# Nanobody design against a clostridial DUF3775 domain-containing protein

Target, a DUF3775 domain-containing protein from Clostridia: MFEEKDYILRMIHEIVRTLLKLIFNVDIDKEDVAIDQENAELYKRLTMMIDDGDINDAENILTDHLDVRNMKKFQLALMFYDYLNKKDTEFLCEHDFSREEVSDGLKYVVDLYGYGAINDVFLEDLK

Starting nanobody, numbered sequentially along the chain: EVQLVESGGGLVQPGGSLRLSCAASGRTSVIKVKAWYRQAPGKGRELVAGISKFGITKYADSVKGRFTISRDNAKNTLYLQMNSLRPEDTAVYYCAASKTLPLLEGLDDPDAYDYWGQGTLVTVSS

Modelled complex:
């Protein structure tokens, strides 16, 4: 037995995994991905905010740190959405968020960094 | 529980400039997109400009190059700088915000906006 929300959850995971493997040569399913020192404190702050339910504020802070010329910030954003996607749907909804917004935020960041074609591939496979 | 209050409207001559402000209060962190709409007499509301939480902007073709949308997140304020104003820009201008509209698609659908201000009148006339 499965739910449609599980399908979106898997799609988000596959986009993140694919991009991390292709661009940064890491596989989040086989290893713990280390974030470089510059972004490690920010990542810890953002994940703590998510755990506390401050999801929208955490995403807003991430948005303020995006820099299309800095691929380390892209990796940070991918790790952010992977972490957020691990929260169950009830937790997201209780904190003014949704699985659809995880997907939309990820699509935005992927498009911003020039990898928007990957969004089209995974979205076309949804049926 | 988001409130939006517009200001800065008035009477201006063709070719003039105005700057509209929209102050937001309440639970503003849930807002994903902010926009300016306008409604001319006898017409429906139309998108003027929108800005996503990620800073991406969209403009109606009729205002491109003349209007600039911007924001000050620290003050929870949205701005519309209107230059080279024309009589056809005469309208009530509305600030709108959405907590569910995540992308640049659908910015021009007024039903996608959860919060609306009461409007500020801009009259462009000799």
């Amino acid at each position: 037995m499965f739910e449609e929300k599980d399908y979106i959850l898997r799609m988000i995971h596959e986009i993140v995994r694919t991009l991390l493997k292709l661009i940064f040569n890491v596989d989040i399913d086989k290893e713990d991905v280390a974030i470089d020192q510059e972004n490690a404190e920010l990542y810890k702050r953002l994940t703590m905010m998510i755990d506390d339910g401050d999801i929208n504020d955490a995403e807003n802070i991430l948005t303020d740190h995006l820099d299309v010329r800095n691929m380390k910030k892209f990796q940070l954003a991918l790790m952010f959405y992977d972490y957020l996607n691990k929260k169950d749907t009830e937790f997201l909804c209780e904190h003014d968020f949704s699985r659809e917004e995880v997907s939309d935020g990820l699509k935005y960041v992927v498009d911003l960094y020039g990898y928007g074609a990957i969004n089209d591939v995974f979205l076309e496979d949804l049926k | 529980e988001v409130q939006l209050v517009e200001s800065g409207g008035g009477l201006v001559q063709p070719g003039g400039s105005l700057r509209l402000s929209c102050a937001a209060s309440g639970r503003t962190s849930v807002i994903k997109v902010k926009a300016w709409y306008r409604q001319a007499p006898g017409k429906g509301r139309e998108l003027v400009a929108g800005i996503s939480k990620f800073g991406i902007t969209k403009y109606a073709d009729s205002v491109k190059g003349r209007f600039t949308i911007s924001r000050d997140n620290a003050k929870n304020t949205l701005y519309l700088q209107m230059n080279s104003l024309r009589p056809e820009d005469t309208a009530v201008y509305y600030c709108a915000a959405s907590k569910t509209l995540p992308l640049l698609e659908g910015l021009d659908d007024p039903d996608a906006y959860d919060y609306w201000g009461q409007g500020t009148l801009v009259t462009v006339s000799s």

All structures and effects on binding described here were predicted computationally, not measured in a laboratory.

## CDR1 and CDR3 near target Glu101

The first variant changed binder valine 30 to asparagine and lysine 32 to histidine in CDR1, and lysine 99 to histidine in CDR3. It came out behind the starting design, the initial reference, in the prediction. Val30 had rested against target Asp96, Lys32 had hydrogen-bonded to target Asn56 and formed a salt bridge with Glu101, and Lys99 had only grazed that glutamate. The variant had no reliable pose, and no single substitution could be blamed.

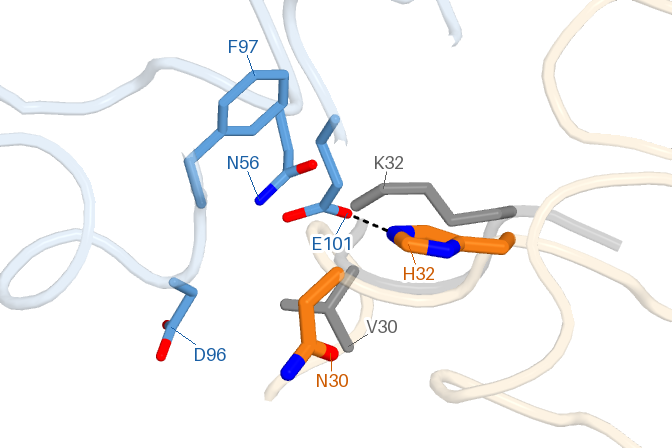
Binder lysine 32 to histidine and valine 30 to asparagine, with old side chains gray, new ones orange, and target Asn56, Asp96, Phe97 and Glu101 blue. Dashes in these pictures mark polar contacts in a single prediction; only those that persist from model to model count as bonds in the text.

Changing only binder lysine 32 to glutamine was predicted to impair binding and left the pose uncertain. Glutamine can hydrogen-bond but carries no charge, which suggested that the salt bridge to target Glu101 mattered. Lys32 was kept.

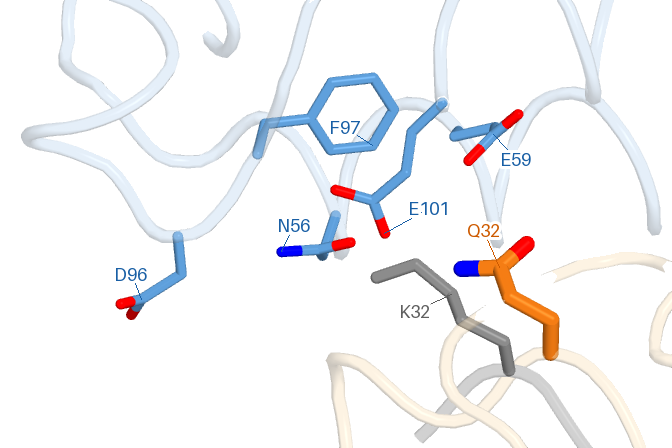
Binder lysine 32 to glutamine, with target Asn56, Asp96 and Glu101.

With binder leucine 101 changed to arginine in CDR3, predicted affinity was higher. Leucine had made no lasting contact, whereas arginine lay against target Glu101 and Asp104 and formed a salt bridge with the latter. A long, positive side chain appeared to suit this acidic helix, and the variant became the reference.

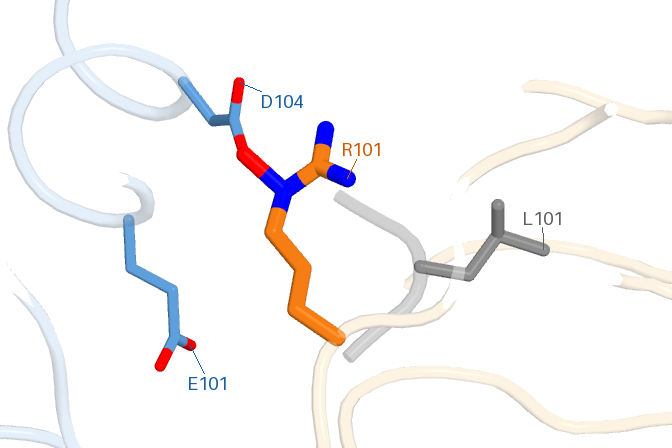
Binder leucine 101 to arginine, beside target Glu101 and Asp104.

## CDR2 at target Glu59, and the flanking loops

The next variant combined binder valine 30 to alanine, lysine 53 to arginine in CDR2, and leucine 104 to proline in CDR3. It came out far behind in the prediction and was dropped. In the reference, Val30 touched target Asp96, Lys53 paired with target Glu59, and Leu104 had no consistent partner. Arginine preserved the charge, and without a dependable pose the contacts could not explain the loss.

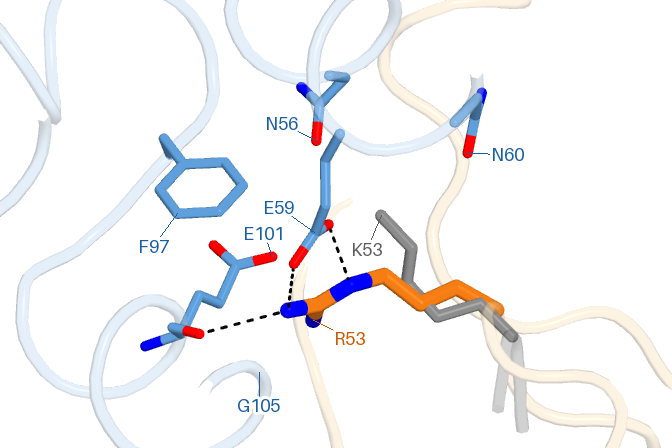
Binder lysine 53 to arginine, with target Glu59, Asn60, Glu101 and Gly105.

Binder valine 30 to alanine and lysine 53 to arginine were then joined by leucine 107 to tryptophan in CDR3. Predicted affinity was again much lower, and the reference stood. Leu107 had not engaged the target steadily, and the variant could not be placed with confidence. The shared substitutions might have disturbed the contacts with target Asp96 and Glu59 in this background, but neither was tested alone.

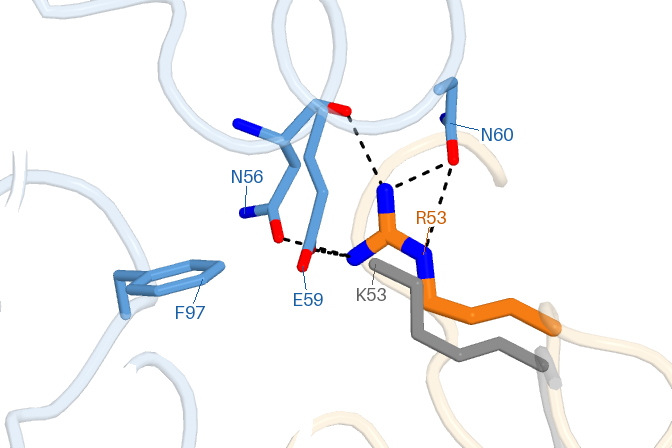
Binder lysine 53 to arginine, with target Asn56, Glu59, Asn60 and Phe97.

Changing binder arginine 101 to phenylalanine and glutamate 105 to aspartate, both in CDR3, was predicted to destabilize the complex. In a shifted pose, Phe101 leaned on target Asp104 and Tyr108, while binder position 105 remained unengaged. The new packing probably failed to repay the lost salt bridge to Asp104, and neither substitution was kept.

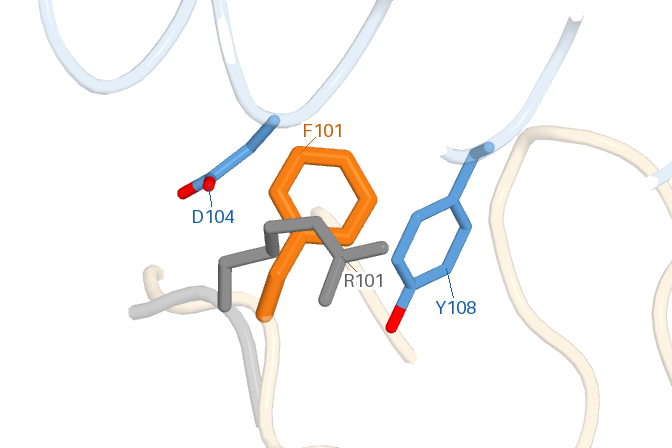
Binder arginine 101 to phenylalanine near target Asp104 and Tyr108, with the old binder laid onto the new pose.

Another variant changed binder serine 52 to alanine and lysine 53 to arginine in CDR2, and aspartate 108 to serine in CDR3. It came out ahead in the prediction and became the reference. Arg53 kept the salt bridge to target Glu59 and also reached Glu101, hydrogen-bonding to its backbone. The pose moved, bringing binder Ser29 against target Asp54 and Asn56 at the cost of its bond to Asp57. Binder positions 52 and 108 had no regular contact before or after. Arginine's broader bonding group may have helped, as may removing a negative charge from a binder facing an acidic surface, but the effects were not separated.

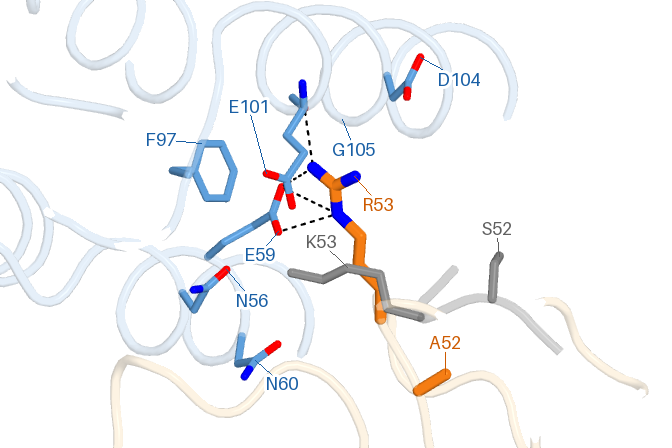
Binder lysine 53 to arginine and serine 52 to alanine, with target Asn56, Glu59, Asn60 and Glu101.

On this background, binder valine 30 to alanine and leucine 107 to tryptophan were predicted to improve binding, and both were carried forward. Ala30 only brushed target Asp96, and Trp107 found no stable partner. Binder Ser29, however, gained hydrogen bonds to the backbone of target Ile55, Asn56 and Asp57, while binder Arg101 lost its bond to Asn56. A smaller neighbour may have let Ser29 settle in. This design differed from the earlier Trp107 variant only by Ala52 and Ser108, so one or both of those appeared to determine how the other substitutions fared.

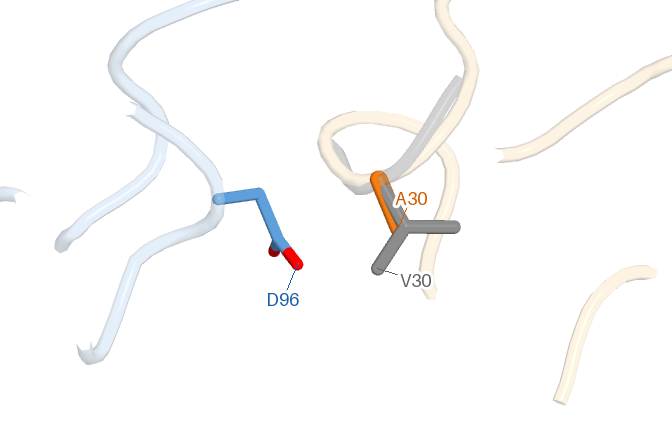
Binder valine 30 to alanine, beside target Asp96.

## CDR3 and CDR2 along the target helix bearing Tyr108

Binder leucine 103 to serine and leucine 104 to proline, both in CDR3, were together predicted to stabilize the complex and entered the reference. Neither position held a steady contact before or after. Binder Arg101 regained its hydrogen bond to target Asn56, while binder Lys32 let go of that residue. The contacts did not clearly explain the gain, although proline may have stiffened the loop and serine may have suited an exposed position.

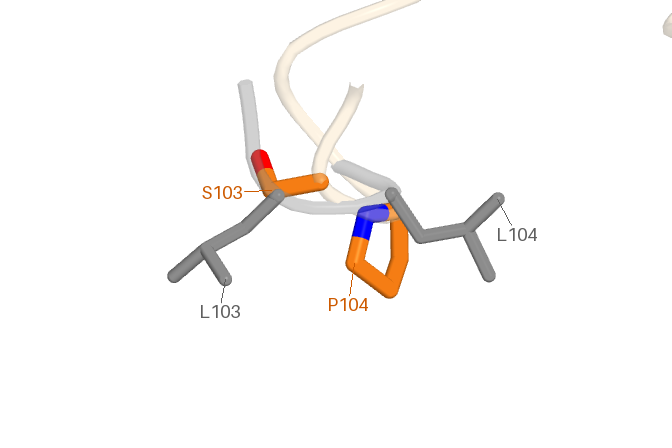
Binder leucine 103 to serine and leucine 104 to proline, with no target residue close enough to be drawn.

When binder phenylalanine 54 was changed to arginine in CDR2, along with arginine 101 to asparagine, predicted affinity was much lower. Phe54 had covered target Gly105 and Tyr108; Arg54 still touched Tyr108 and formed a salt bridge with target Glu59. The shorter, neutral Asn101 lost the bonds to target Asn56 and Glu101, and CDR1 shed contacts as the pose moved. The new salt bridge apparently could not offset these losses, so the reference was retained.

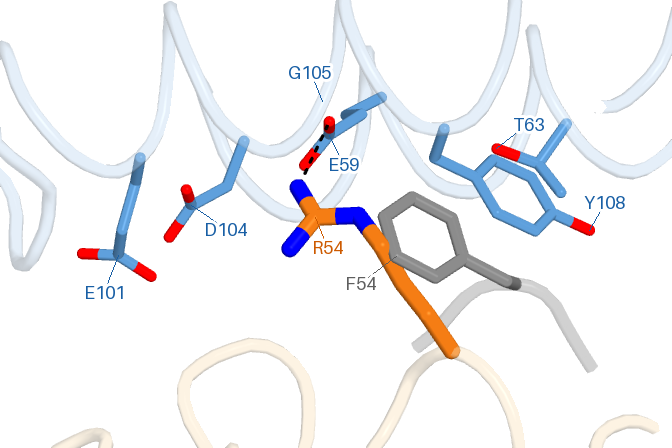
Binder phenylalanine 54 to arginine, with target Glu59, Gly105 and Tyr108.

## CDR1 at target Asp57 and Asp96, with the neighbouring loops

In CDR1, binder arginine 27 to alanine and serine 29 to asparagine were predicted to impair binding severely and were not adopted. Ala27 gave up the salt bridge to target Asp96. Ser29 had nestled against target Asp54 through Asp57, but in the shifted pose Asn29 bonded only to Asp57. The lost charge, a poorer fit of the larger side chain, or both could have been responsible.

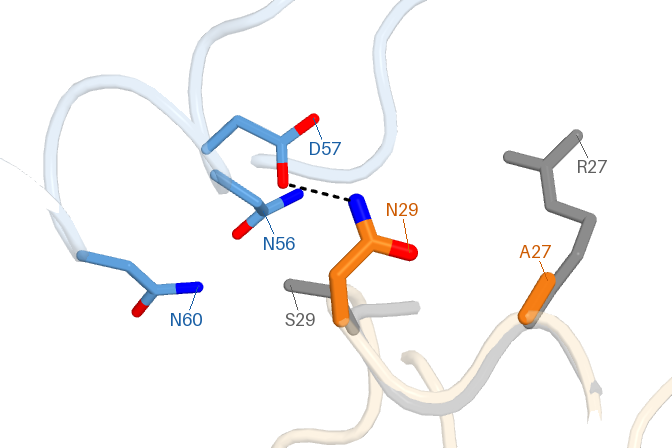
Binder serine 29 to asparagine and arginine 27 to alanine, with target Asn56, Asp57 and Asn60 and the old binder laid onto the new pose.

The variant with binder alanine 30 to histidine and arginine 101 to tyrosine came out far behind in the prediction and was set aside. It yielded no trustworthy pose. Tyrosine could not reproduce the salt bridge to target Glu101, in keeping with the other neutral replacements of Arg101. Histidine may also have crowded CDR1 where alanine had just skimmed target Asp96.

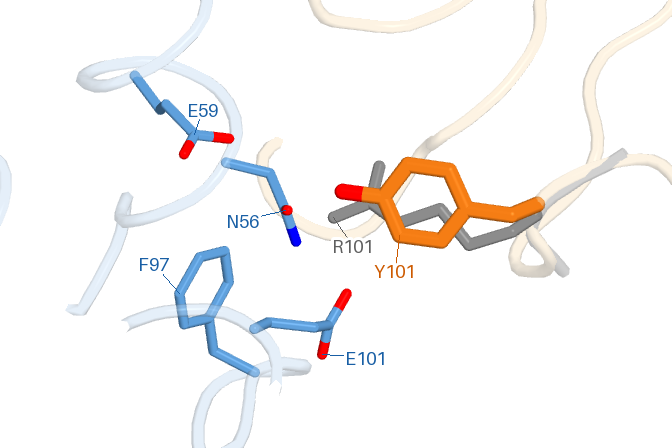
Binder arginine 101 to tyrosine near target Asn56, Glu59 and Glu101, with the variant laid onto the earlier design's pose.

Changing binder arginine 27 to leucine and phenylalanine 54 to histidine was predicted to destabilize the complex greatly. Leu27 lost the pairing with target Asp96, and the smaller, more polar His54 sat against target Asp104 and Gly105 rather than Gly105 and Tyr108. Binder Thr28 and Ser29 also lost contacts as the pose shifted. Either substitution could have loosened an anchor, and the reference stayed in place.

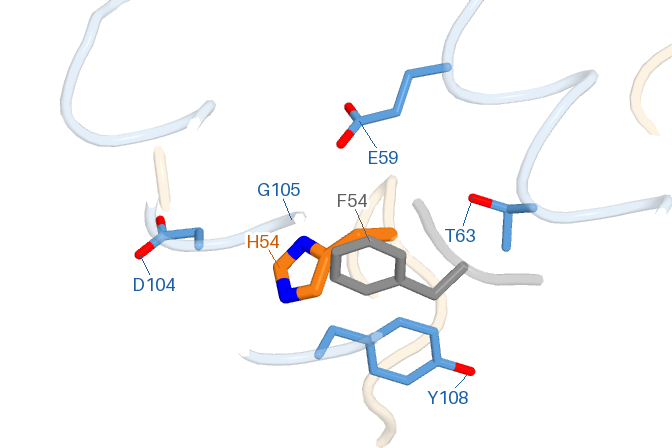
Binder phenylalanine 54 to histidine, with target Asp104, Gly105 and Tyr108.

Binder arginine 27 to lysine, paired with arginine 53 to tyrosine, gave a much lower predicted affinity and was discarded. The arginines had formed salt bridges with target Asp96 and Glu59, respectively. Since lysine kept its charge, the bulky, neutral Tyr53 seemed the likelier cause, but the pose was unresolved and Lys27 could not be cleared.

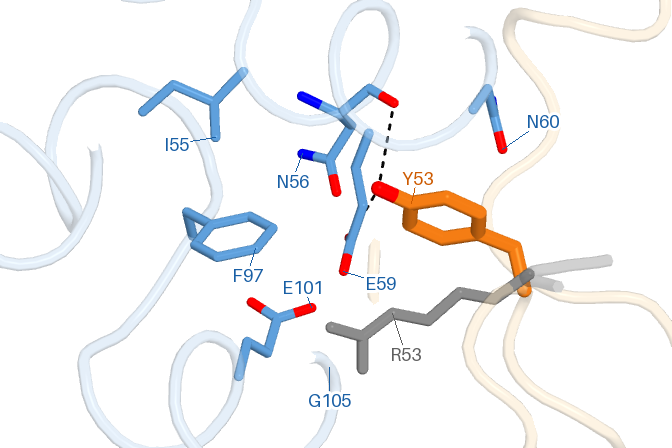
Binder arginine 53 to tyrosine, with target Asn56, Glu59, Asn60 and Glu101.

With binder threonine 28 changed to tyrosine and serine 29 to threonine, the design came out far behind the reference in the prediction. Tyr28 lost the hydrogen bond to target Asp57 and scarcely reached Asp96. Thr29 still touched target Asp54 but made none of serine's hydrogen bonds, and binder Arg27 lost its salt bridge. Added bulk at either position probably disrupted the close fit of CDR1.

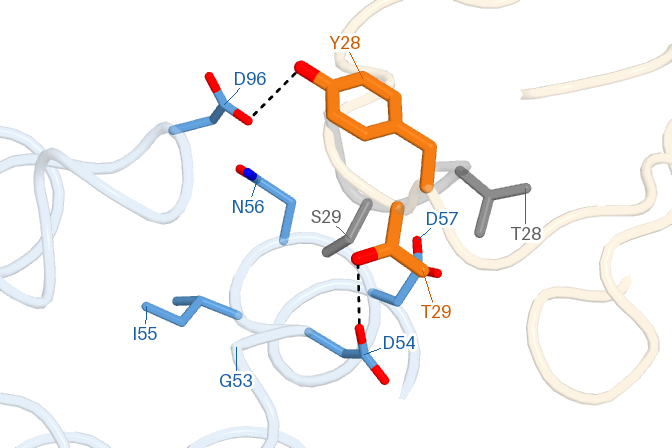
Binder serine 29 to threonine and threonine 28 to tyrosine, with target Asp54, Ile55, Asn56, Asp57 and Asp96.

## The interface as a whole

The best design carried binder Ala30, Ala52, Arg53, Arg101, Ser103, Pro104, Trp107 and Ser108. It came out far ahead of the start in the prediction, with a confidently modelled interface.

Final nanobody: EVQLVESGGGLVQPGGSLRLSCAASGRTSAIKVKAWYRQAPGKGRELVAGIARFGITKYADSVKGRFTISRDNAKNTLYLQMNSLRPEDTAVYYCAASKTRPSPEGWSDPDAYDYWGQGTLVTVSS

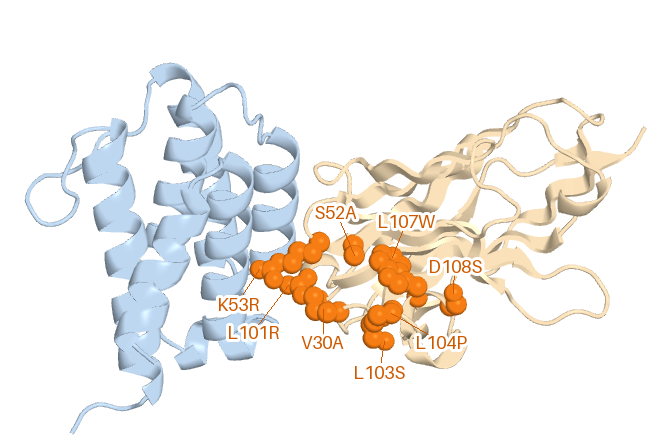
The final complex, with the target pale blue, the binder pale orange and side chains that differ from the start as orange spheres.

The predictions favored long, positive side chains facing this acidic surface: binder Arg27 at target Asp96, Arg53 at target Glu59, and Lys32 and Arg101 at target Glu101. Only positions 32 and 101 were tested by single substitutions. Small hydroxyl-bearing residues were favored in CDR1, with Thr28 bonding to target Asp57 and Ser29 to the target backbone from Ile55 to Asp57. Binder Phe54 supplied an aromatic face for target Gly105 and Tyr108, while framework Asn73, never varied, bonded to target Asn60 and Asp64.

The predictions argued against neutralizing the positive anchors, enlarging binder positions 28 to 30, or making position 54 polar. They also favored retaining Ala52, Ser103, Pro104, Trp107 and Ser108 in the binder, since residues with no steady target contact still influenced the outcome.